Substitutions in a minibinder against a hydrogenase maturation protease

The target was a hydrogenase maturation protease from Anaerolineae, possibly a single domain of it: MILLIGYGNNLRRDDGAGLILAERLEHAWRSQGVAVKHLPCHQLTPELTAEIAEPDVTAVVFVDARAIEASEVDPQVQVQPLRPELLSPSSGHHLKPATLLLYADRLYGRRPSAWLVTVPAADFDYGEDLSQITQQALASAQTLPAELFHKLFFGHFRWNFAHDGPAFSADSASRLPLPHHGDR

The starting binder had 71 residues: MSESEEEKRARKEVYRRRLAVFEEELAEYRRELEEFLASEGGGDPEKRAEMEVYIHMAKVVIRLRKAAIAA

The two are predicted to dock like this:
Amino acid sequence: MILLIGYGNNLRRDDGAGLILAERLEHAWRSQGVAVKHLPCHQLTPELTAEIAEPDVTAVVFVDARAIEASEVDPQVQVQPLRPELLSPSSGHHLKPATLLLYADRLYGRRPSAWLVTVPAADFDYGEDLSQITQQALASAQTLPAELFHKLFFGHFRWNFAHDGPAFSADSASRLPLPHHGDR
Amino acid sequence: MSESEEEKRARKEVYRRRLAVFEEELAEYRRELEEFLASEGGGDPEKRAEMEVYIHMAKVVIRLRKAAIAA
Repeated sequence: MILLIGYGNNLRRDDGAGLILAERLEHAWRSQGVAVKHLPCHQLTPELTAEIAEPDVTAVVFVDARAIEASEVDPQVQVQPLRPELLSPSSGHHLKPATLLLYADRLYGRRPSAWLVTVPAADFDYGEDLSQITQQALASAQTLPAELFHKLFFGHFRWNFAHDGPAFSADSASRLPLPHHGDR
Repeated sequence: MSESEEEKRARKEVYRRRLAVFEEELAEYRRELEEFLASEGGGDPEKRAEMEVYIHMAKVVIRLRKAAIAA
């Protein structure tokens, strides 16, 4: 099962972009029979630790808005792997995804695969409508459900089965995923 | 700004190429599964289950990519 956590404030224009993209991911994945638990949040809370630690959670996807840098040209939705870590307090009082992963690991011994998806955000004024930059980034992300699903499951399984998969040749001979009769 | 017809065609062609590569990889993996099942290791239920999960997840990726091409 994928645990999908979109978060942000949908009354602050682009700060709601993570909620919107998470809803699109949920619909796309469920339409193909993928098991998804979607938890929309205003902000991350410690109670999410127990959800992350549930035995049937194989992957966790956090979806957030990302304030763009002034130098960015044509900003796009970004996808990055997460690991458990205690982040510095430089970002203030807000709980971070990596900190929740650390709590799940330390309190429950659970380390699901985890990813952060960030939507470019340019405008955080009061309002419900998205800026043009954010709308354009979302429109350009039509393939994200497929490509993120591929990242969630095939990096892990590809390593297990064949080191680059039979990568169409001899390197599939490294042996760990597939038993062979010889000494390999 | 909306995507031009040329940009849309180029994007769809990229995804068609990715789909064809992935389907070929899945076909190769299925041949390996058949060889594994015929071998002495084919009695390992944990390894068999891993390979079947891989095939299932590969089919999901294929369906998601086909949906993106159709949009």

The site was largely helical, with an aromatic patch formed by the target's Phe149, His150, Phe153, Phe154, Phe157 and Phe161. Nearby lay its Ala28, Trp29, Pro145 and Ala146, and the polar Gln32, Gln142, Thr143 and Glu147. The binder met this surface with two helices.

All structures and outcomes here were computed, and none was confirmed by experiment. Each mutant was made from, and compared with, the reference, meaning the best design up to that point.

The double mutant Tyr29Asn and Arg65Gln was predicted to bind better than the starting design. In the binder's first helix, Tyr29 had rested on the target's Phe161, whereas asparagine only grazed target Phe154. In the second helix, Arg65 had formed a salt bridge with the target's Glu147, and the neutral glutamine lay against target Thr143 and Ala146 instead. The binder also repositioned: its Tyr15 gained a hydrogen bond to the backbone of target Ser140 and contact with target Gln142, and its Glu25 gained a hydrogen bond to target His150. These new contacts may have outweighed the losses, but neither substitution could be credited alone. Both were carried into the new reference.

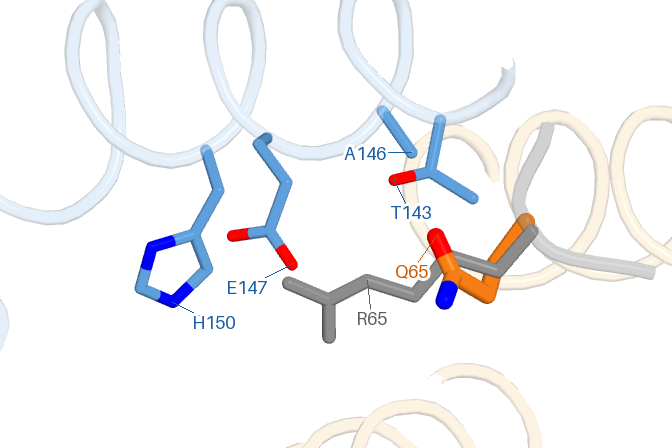
Arg65Gln beside the target's Thr143, Ala146, Glu147 and His150, with the old side chain in gray, the new one in orange and target residues in blue. These views use one predicted model apiece and draw its polar contacts as dashes; the text goes by what most predictions agree on, which may be fewer bonds.

Met1Lys left predicted binding about the same. At the binder's N-terminus, methionine had only brushed the target's Gln132, and lysine found no lasting partner. Although the binder moved, this peripheral position seemed to contribute little, and the reference stood.

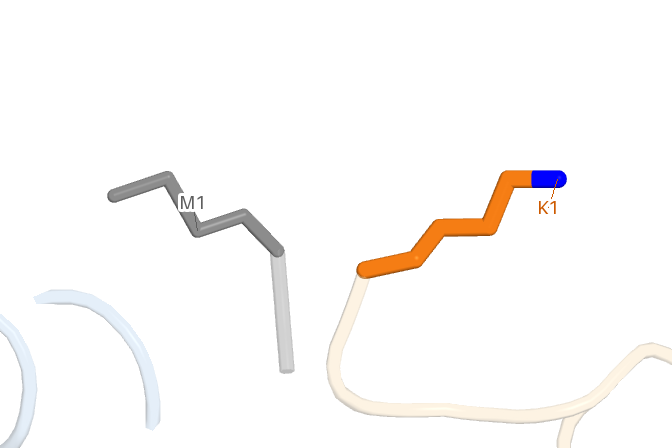
Met1Lys, with the old binder overlaid on the new pose and no target residue near enough to draw.

With Leu64Asn, the design was expected to be a far weaker binder. Leu64, in the second helix, had nestled among the target's Ala28, Trp29, Gln32, Pro145, Ala146 and Phe149. The mutant could not be placed reliably on the target, so its contacts were unknown. Asparagine is close to leucine in size, but burying its amide costs hydrogen bonds to water, which this mostly nonpolar pocket probably could not repay. Leucine stayed.

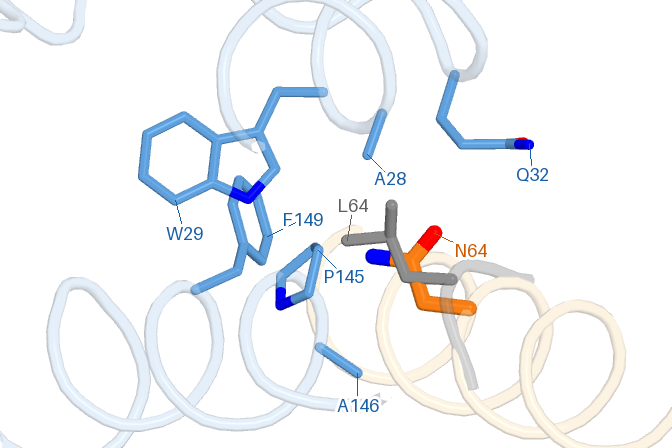
Leu64Asn overlaid on the earlier design's pose, among the target's Ala28, Trp29, Gln32, Pro145, Ala146 and Phe149.

Glu50Arg performed much like the reference in silico. The glutamate, in the second helix, had no persistent contact with the target, and arginine just reached target Ala170. Reversing a charge probably mattered little where neither side chain had a close partner. The substitution was not kept.

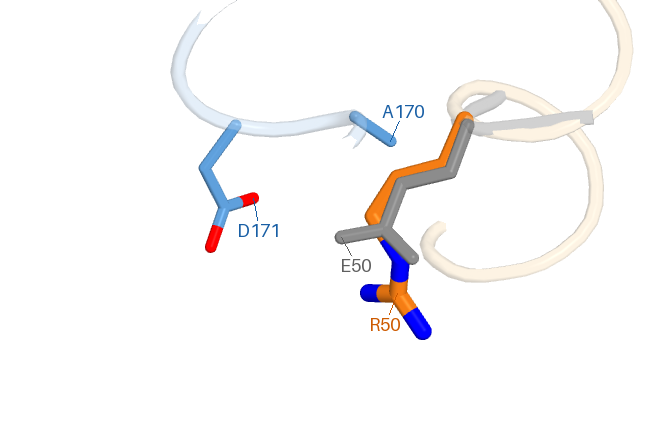
Arg50 of Glu50Arg near the target's Ala170 and Asp171, with the old binder overlaid on the new pose.

Arg18Glu was predicted to destabilize the complex severely. From the first helix, Arg18 had lain against the target's Glu147 and formed a salt bridge with it. Glutamate lost both interactions and only skimmed target Thr143 as the binder moved. Unlike the reversal at position 50, this one removed an established ion pair, and the new negative charge may also have been repelled by Glu147. Arginine was retained.

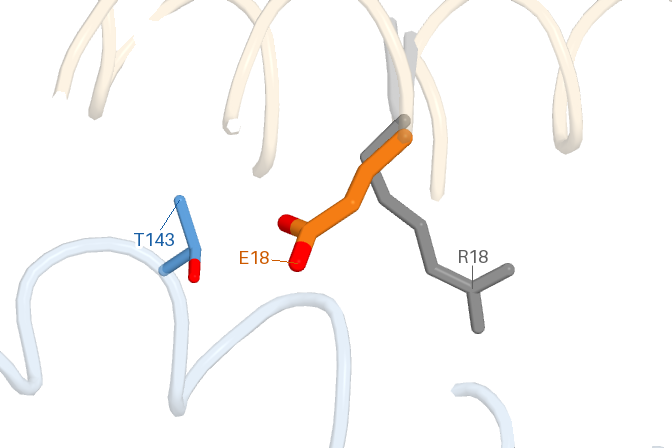
Arg18Glu near the target's Thr143, with the old binder overlaid on the new pose.

Combining Arg11Lys and Arg17Ala made no clear difference to predicted binding. Both sites were in the first helix. Arg11 had hydrogen-bonded to the target's Gln142, a link the shorter lysine did not maintain, while position 17 had no regular partner before or after. The binder's Tyr15 also lost its bond to the backbone of target Ser140, and its Glu25 gained packing against target His150. Either the lost bonds were worth little or the changes offset each other. The reference was unchanged.

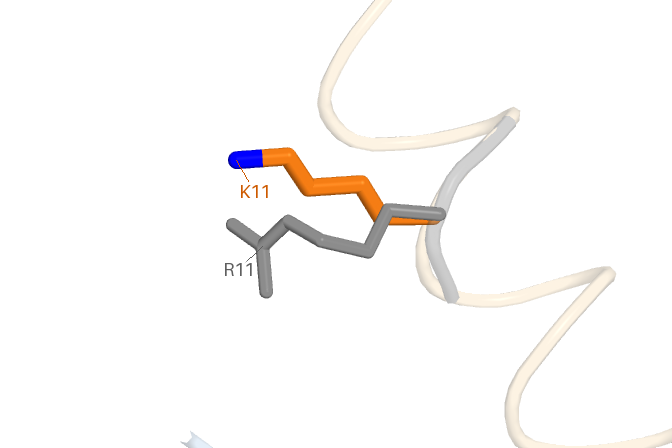
Arg11Lys, with the old binder overlaid on the new pose and no target residue within drawing range.

Met57Gly outperformed the reference in silico. Methionine, in the second helix, had pressed against the target's Phe149, Phe153 and Phe154, and glycine kept only faint contact with them. The contacts did not explain the gain, since losing hydrophobic packing is usually costly and glycine tends to weaken helices. The binder did shift, so one possibility was that removing the side chain let it settle more comfortably on the aromatic patch. Gly57 joined the reference.

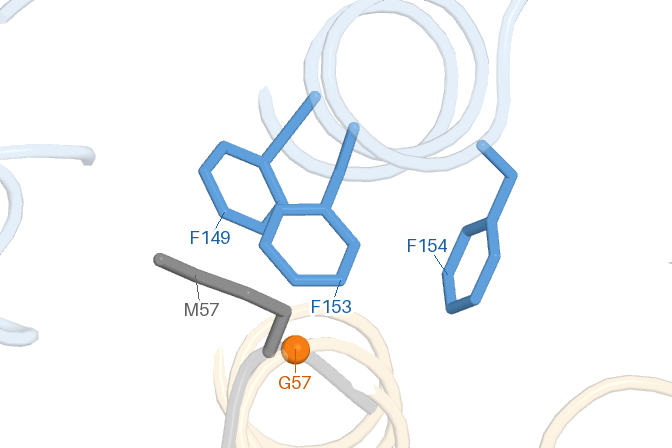
Met57Gly facing the target's Phe149, Phe153 and Phe154.

Gln65Thr was predicted to bind much worse. Glutamine had spanned the target's Thr143 and Ala146, but threonine made only slight contact with Ala146. In the altered pose, the binder's Leu64 lost touch with target Trp29, although its Tyr15 gained a hydrogen bond to the backbone of target Gln142. Threonine is shorter and branches next to the backbone, so it may have lacked the reach and suited the helix less well. Glutamine remained.

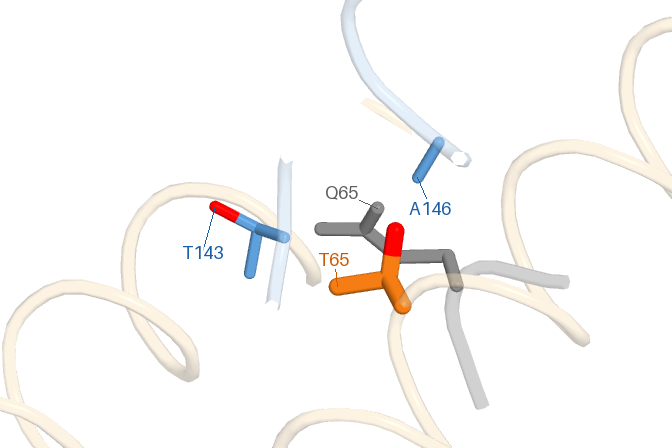
Gln65Thr beside the target's Thr143 and Ala146.

For Val60Ile, the prediction was essentially unchanged. Valine, in the second helix, had leaned on the target's Phe149. Isoleucine preserved that contact and also reached target Val34, with some movement of the binder. There appeared to be room for the extra carbon but no reward for it, so valine was kept.

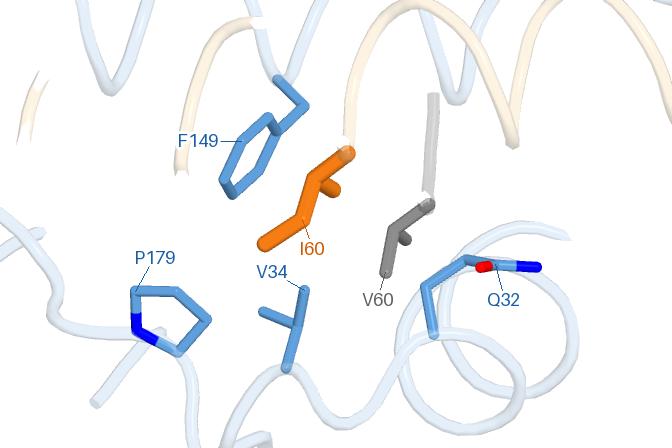
Val60Ile with the target's Gln32, Val34, Phe149 and Pro179.

The mutant carrying Glu25Ser and Glu32Arg underperformed by a wide margin in silico. Both positions lay in the binder's first helix. Glu25 had hydrogen-bonded to the target's His150, whereas the short serine held no steady contact. Binder position 32 had no consistent partner as either glutamate or arginine, and the pose changed. Losing the histidine bond was a plausible cause, but the pair also made the binder more positive, and their effects were not separated. Neither was adopted.

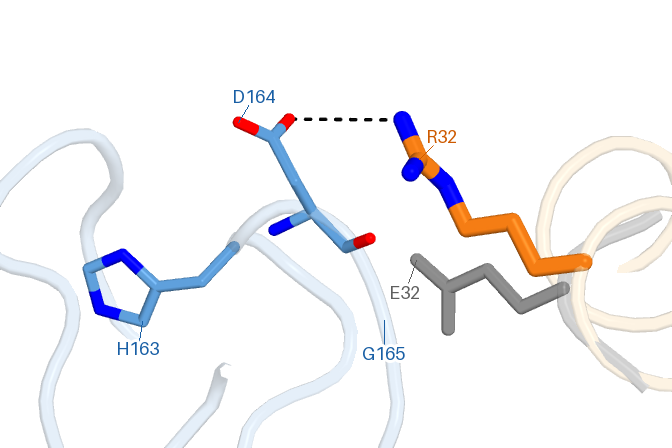
Glu32Arg near the target's His163, Asp164 and Gly165, with the old binder overlaid on the new pose.

Lys47Asn was expected to yield a much weaker binder. Lys47, in the second helix, had only light contact with the target's Phe161, yet the mutant had no dependable predicted placement. So slight a contact did not account for so large a loss. Asparagine favors helices less than lysine does, which might have contributed. The reference kept its lysine.

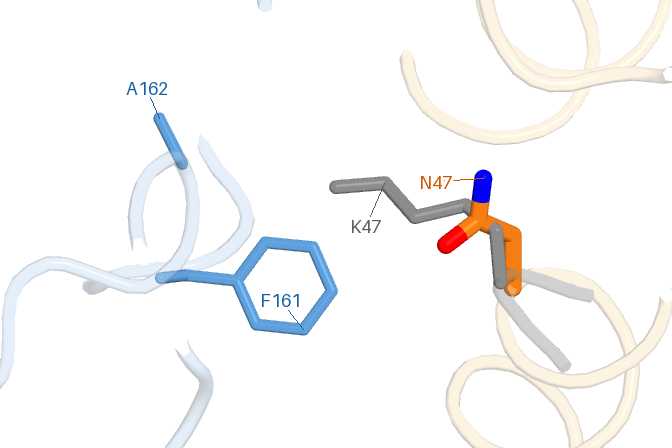
Lys47Asn overlaid on the earlier design's pose, near the target's Phe161 and Ala162.

Ala68Phe was predicted to destabilize the complex greatly. Near the end of the second helix, alanine had fitted against the target's Gln142 and Thr143. Phenylalanine touched the same residues, but the binder moved and its Tyr15 lost contact with Gln142. The ring probably acted as a wedge where a methyl group had been enough, and it was not carried forward.

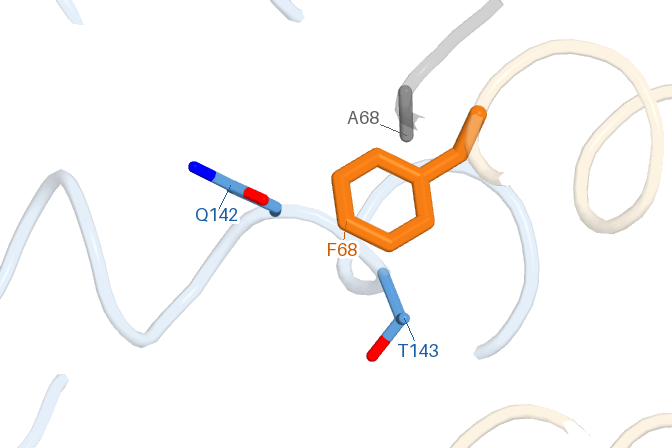
Ala68Phe against the target's Gln142 and Thr143.

Together, Asn29Phe and Val61Pro were predicted to bind worse. The binder's Asn29 by now had no steady contact, and phenylalanine reached the target's Phe154 and Phe157. In the second helix, proline kept valine's contacts with target Phe149 and His150 and added Ala146. As the pose changed, binder His56 met target Leu178 and binder Val60 met target Gln32. However, the binder's Val53, Tyr54 and Leu64 parted from the target's Phe153, Phe154 and Trp29, respectively. Proline cannot donate a backbone hydrogen bond and may have distorted the helix, though this pair alone could not assign the cause. The reference stood.

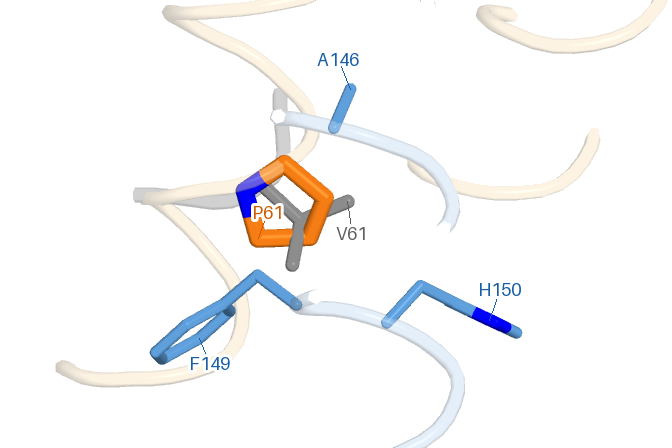
Val61Pro with the target's Ala146, Phe149 and His150, the old binder overlaid on the new pose.

Asn29Phe on its own was expected to be a stronger binder. Where asparagine had been idle, the ring settled against the target's Phe154, and the binder adjusted its position. Aromatic packing probably suited this patch better than a small amide did, although phenylalanine was never compared directly with the original tyrosine. The result also pointed to Val61Pro as the liability in the preceding pair. This mutant became the reference.

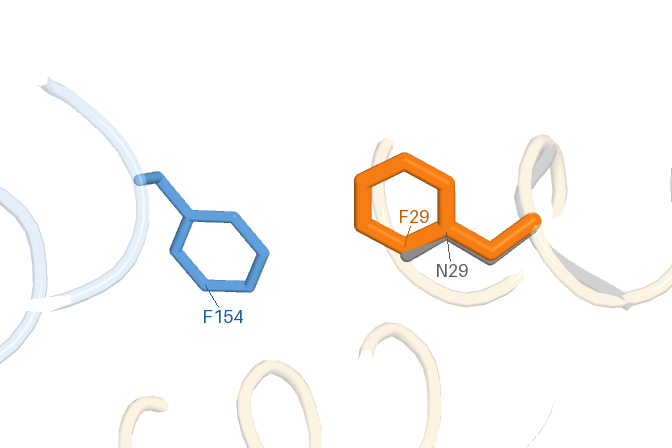
Asn29Phe beside the target's Phe154, with the old binder overlaid on the new pose.

Val53Arg was predicted to bind about as well as the reference. Valine, in the second helix, had contacted the target's Phe153, and arginine did too despite a change in pose. Its long hydrocarbon stem may have stood in for valine's nonpolar surface. The substitution was left out.

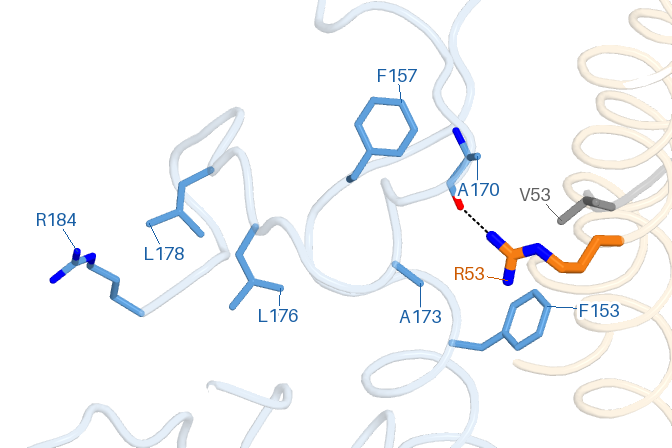
Val53Arg with the target's Phe153, Phe157, Ala170, Ala173, Leu176, Leu178 and Arg184.

The best design overall differed from the start by Tyr29Phe, Met57Gly and Arg65Gln. It was predicted to bind far better, with a confidently modelled interface: MSESEEEKRARKEVYRRRLAVFEEELAEFRRELEEFLASEGGGDPEKRAEMEVYIHGAKVVIRLQKAAIAA

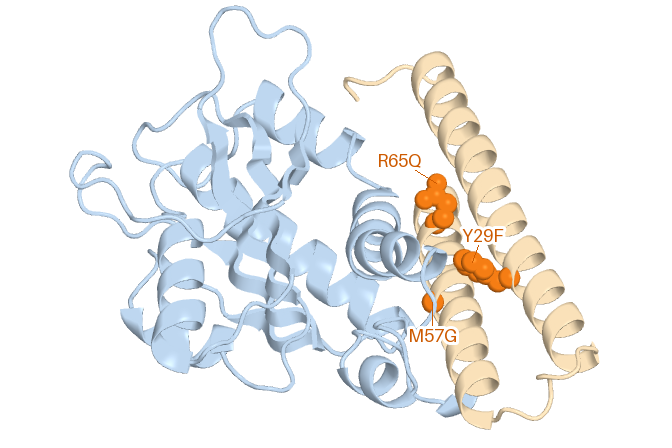
The final complex, with the target in pale blue, the binder in pale orange and side chains that differ from the start as orange spheres.

For this target, the predictions favored a nonpolar core, with binder Leu64 in the pocket by target Trp29 and Phe149, and binder Phe29 against target Phe154. The binder's Phe22, Val53, Tyr54, Val60 and Val61 covered more of the aromatic patch, with some latitude at positions 53 and 60. Bulk was not always preferred, since glycine beat methionine at binder position 57 and alanine beat phenylalanine at 68.

Around that core, the predictions favored a positive Arg18 opposite the target's Glu147, Gln65 reaching across target Thr143 and Ala146, and, less certainly, Glu25 bonding to target His150. The binder's Tyr15 lay along target Gln142 and Thr143, and its Arg63 bonded to target Gln32, though neither was varied. The binder changes they argued against were a polar residue at 64, an acid at 18, threonine at 65, a large ring at 68, proline at 61 and, for unclear reasons, asparagine at 47.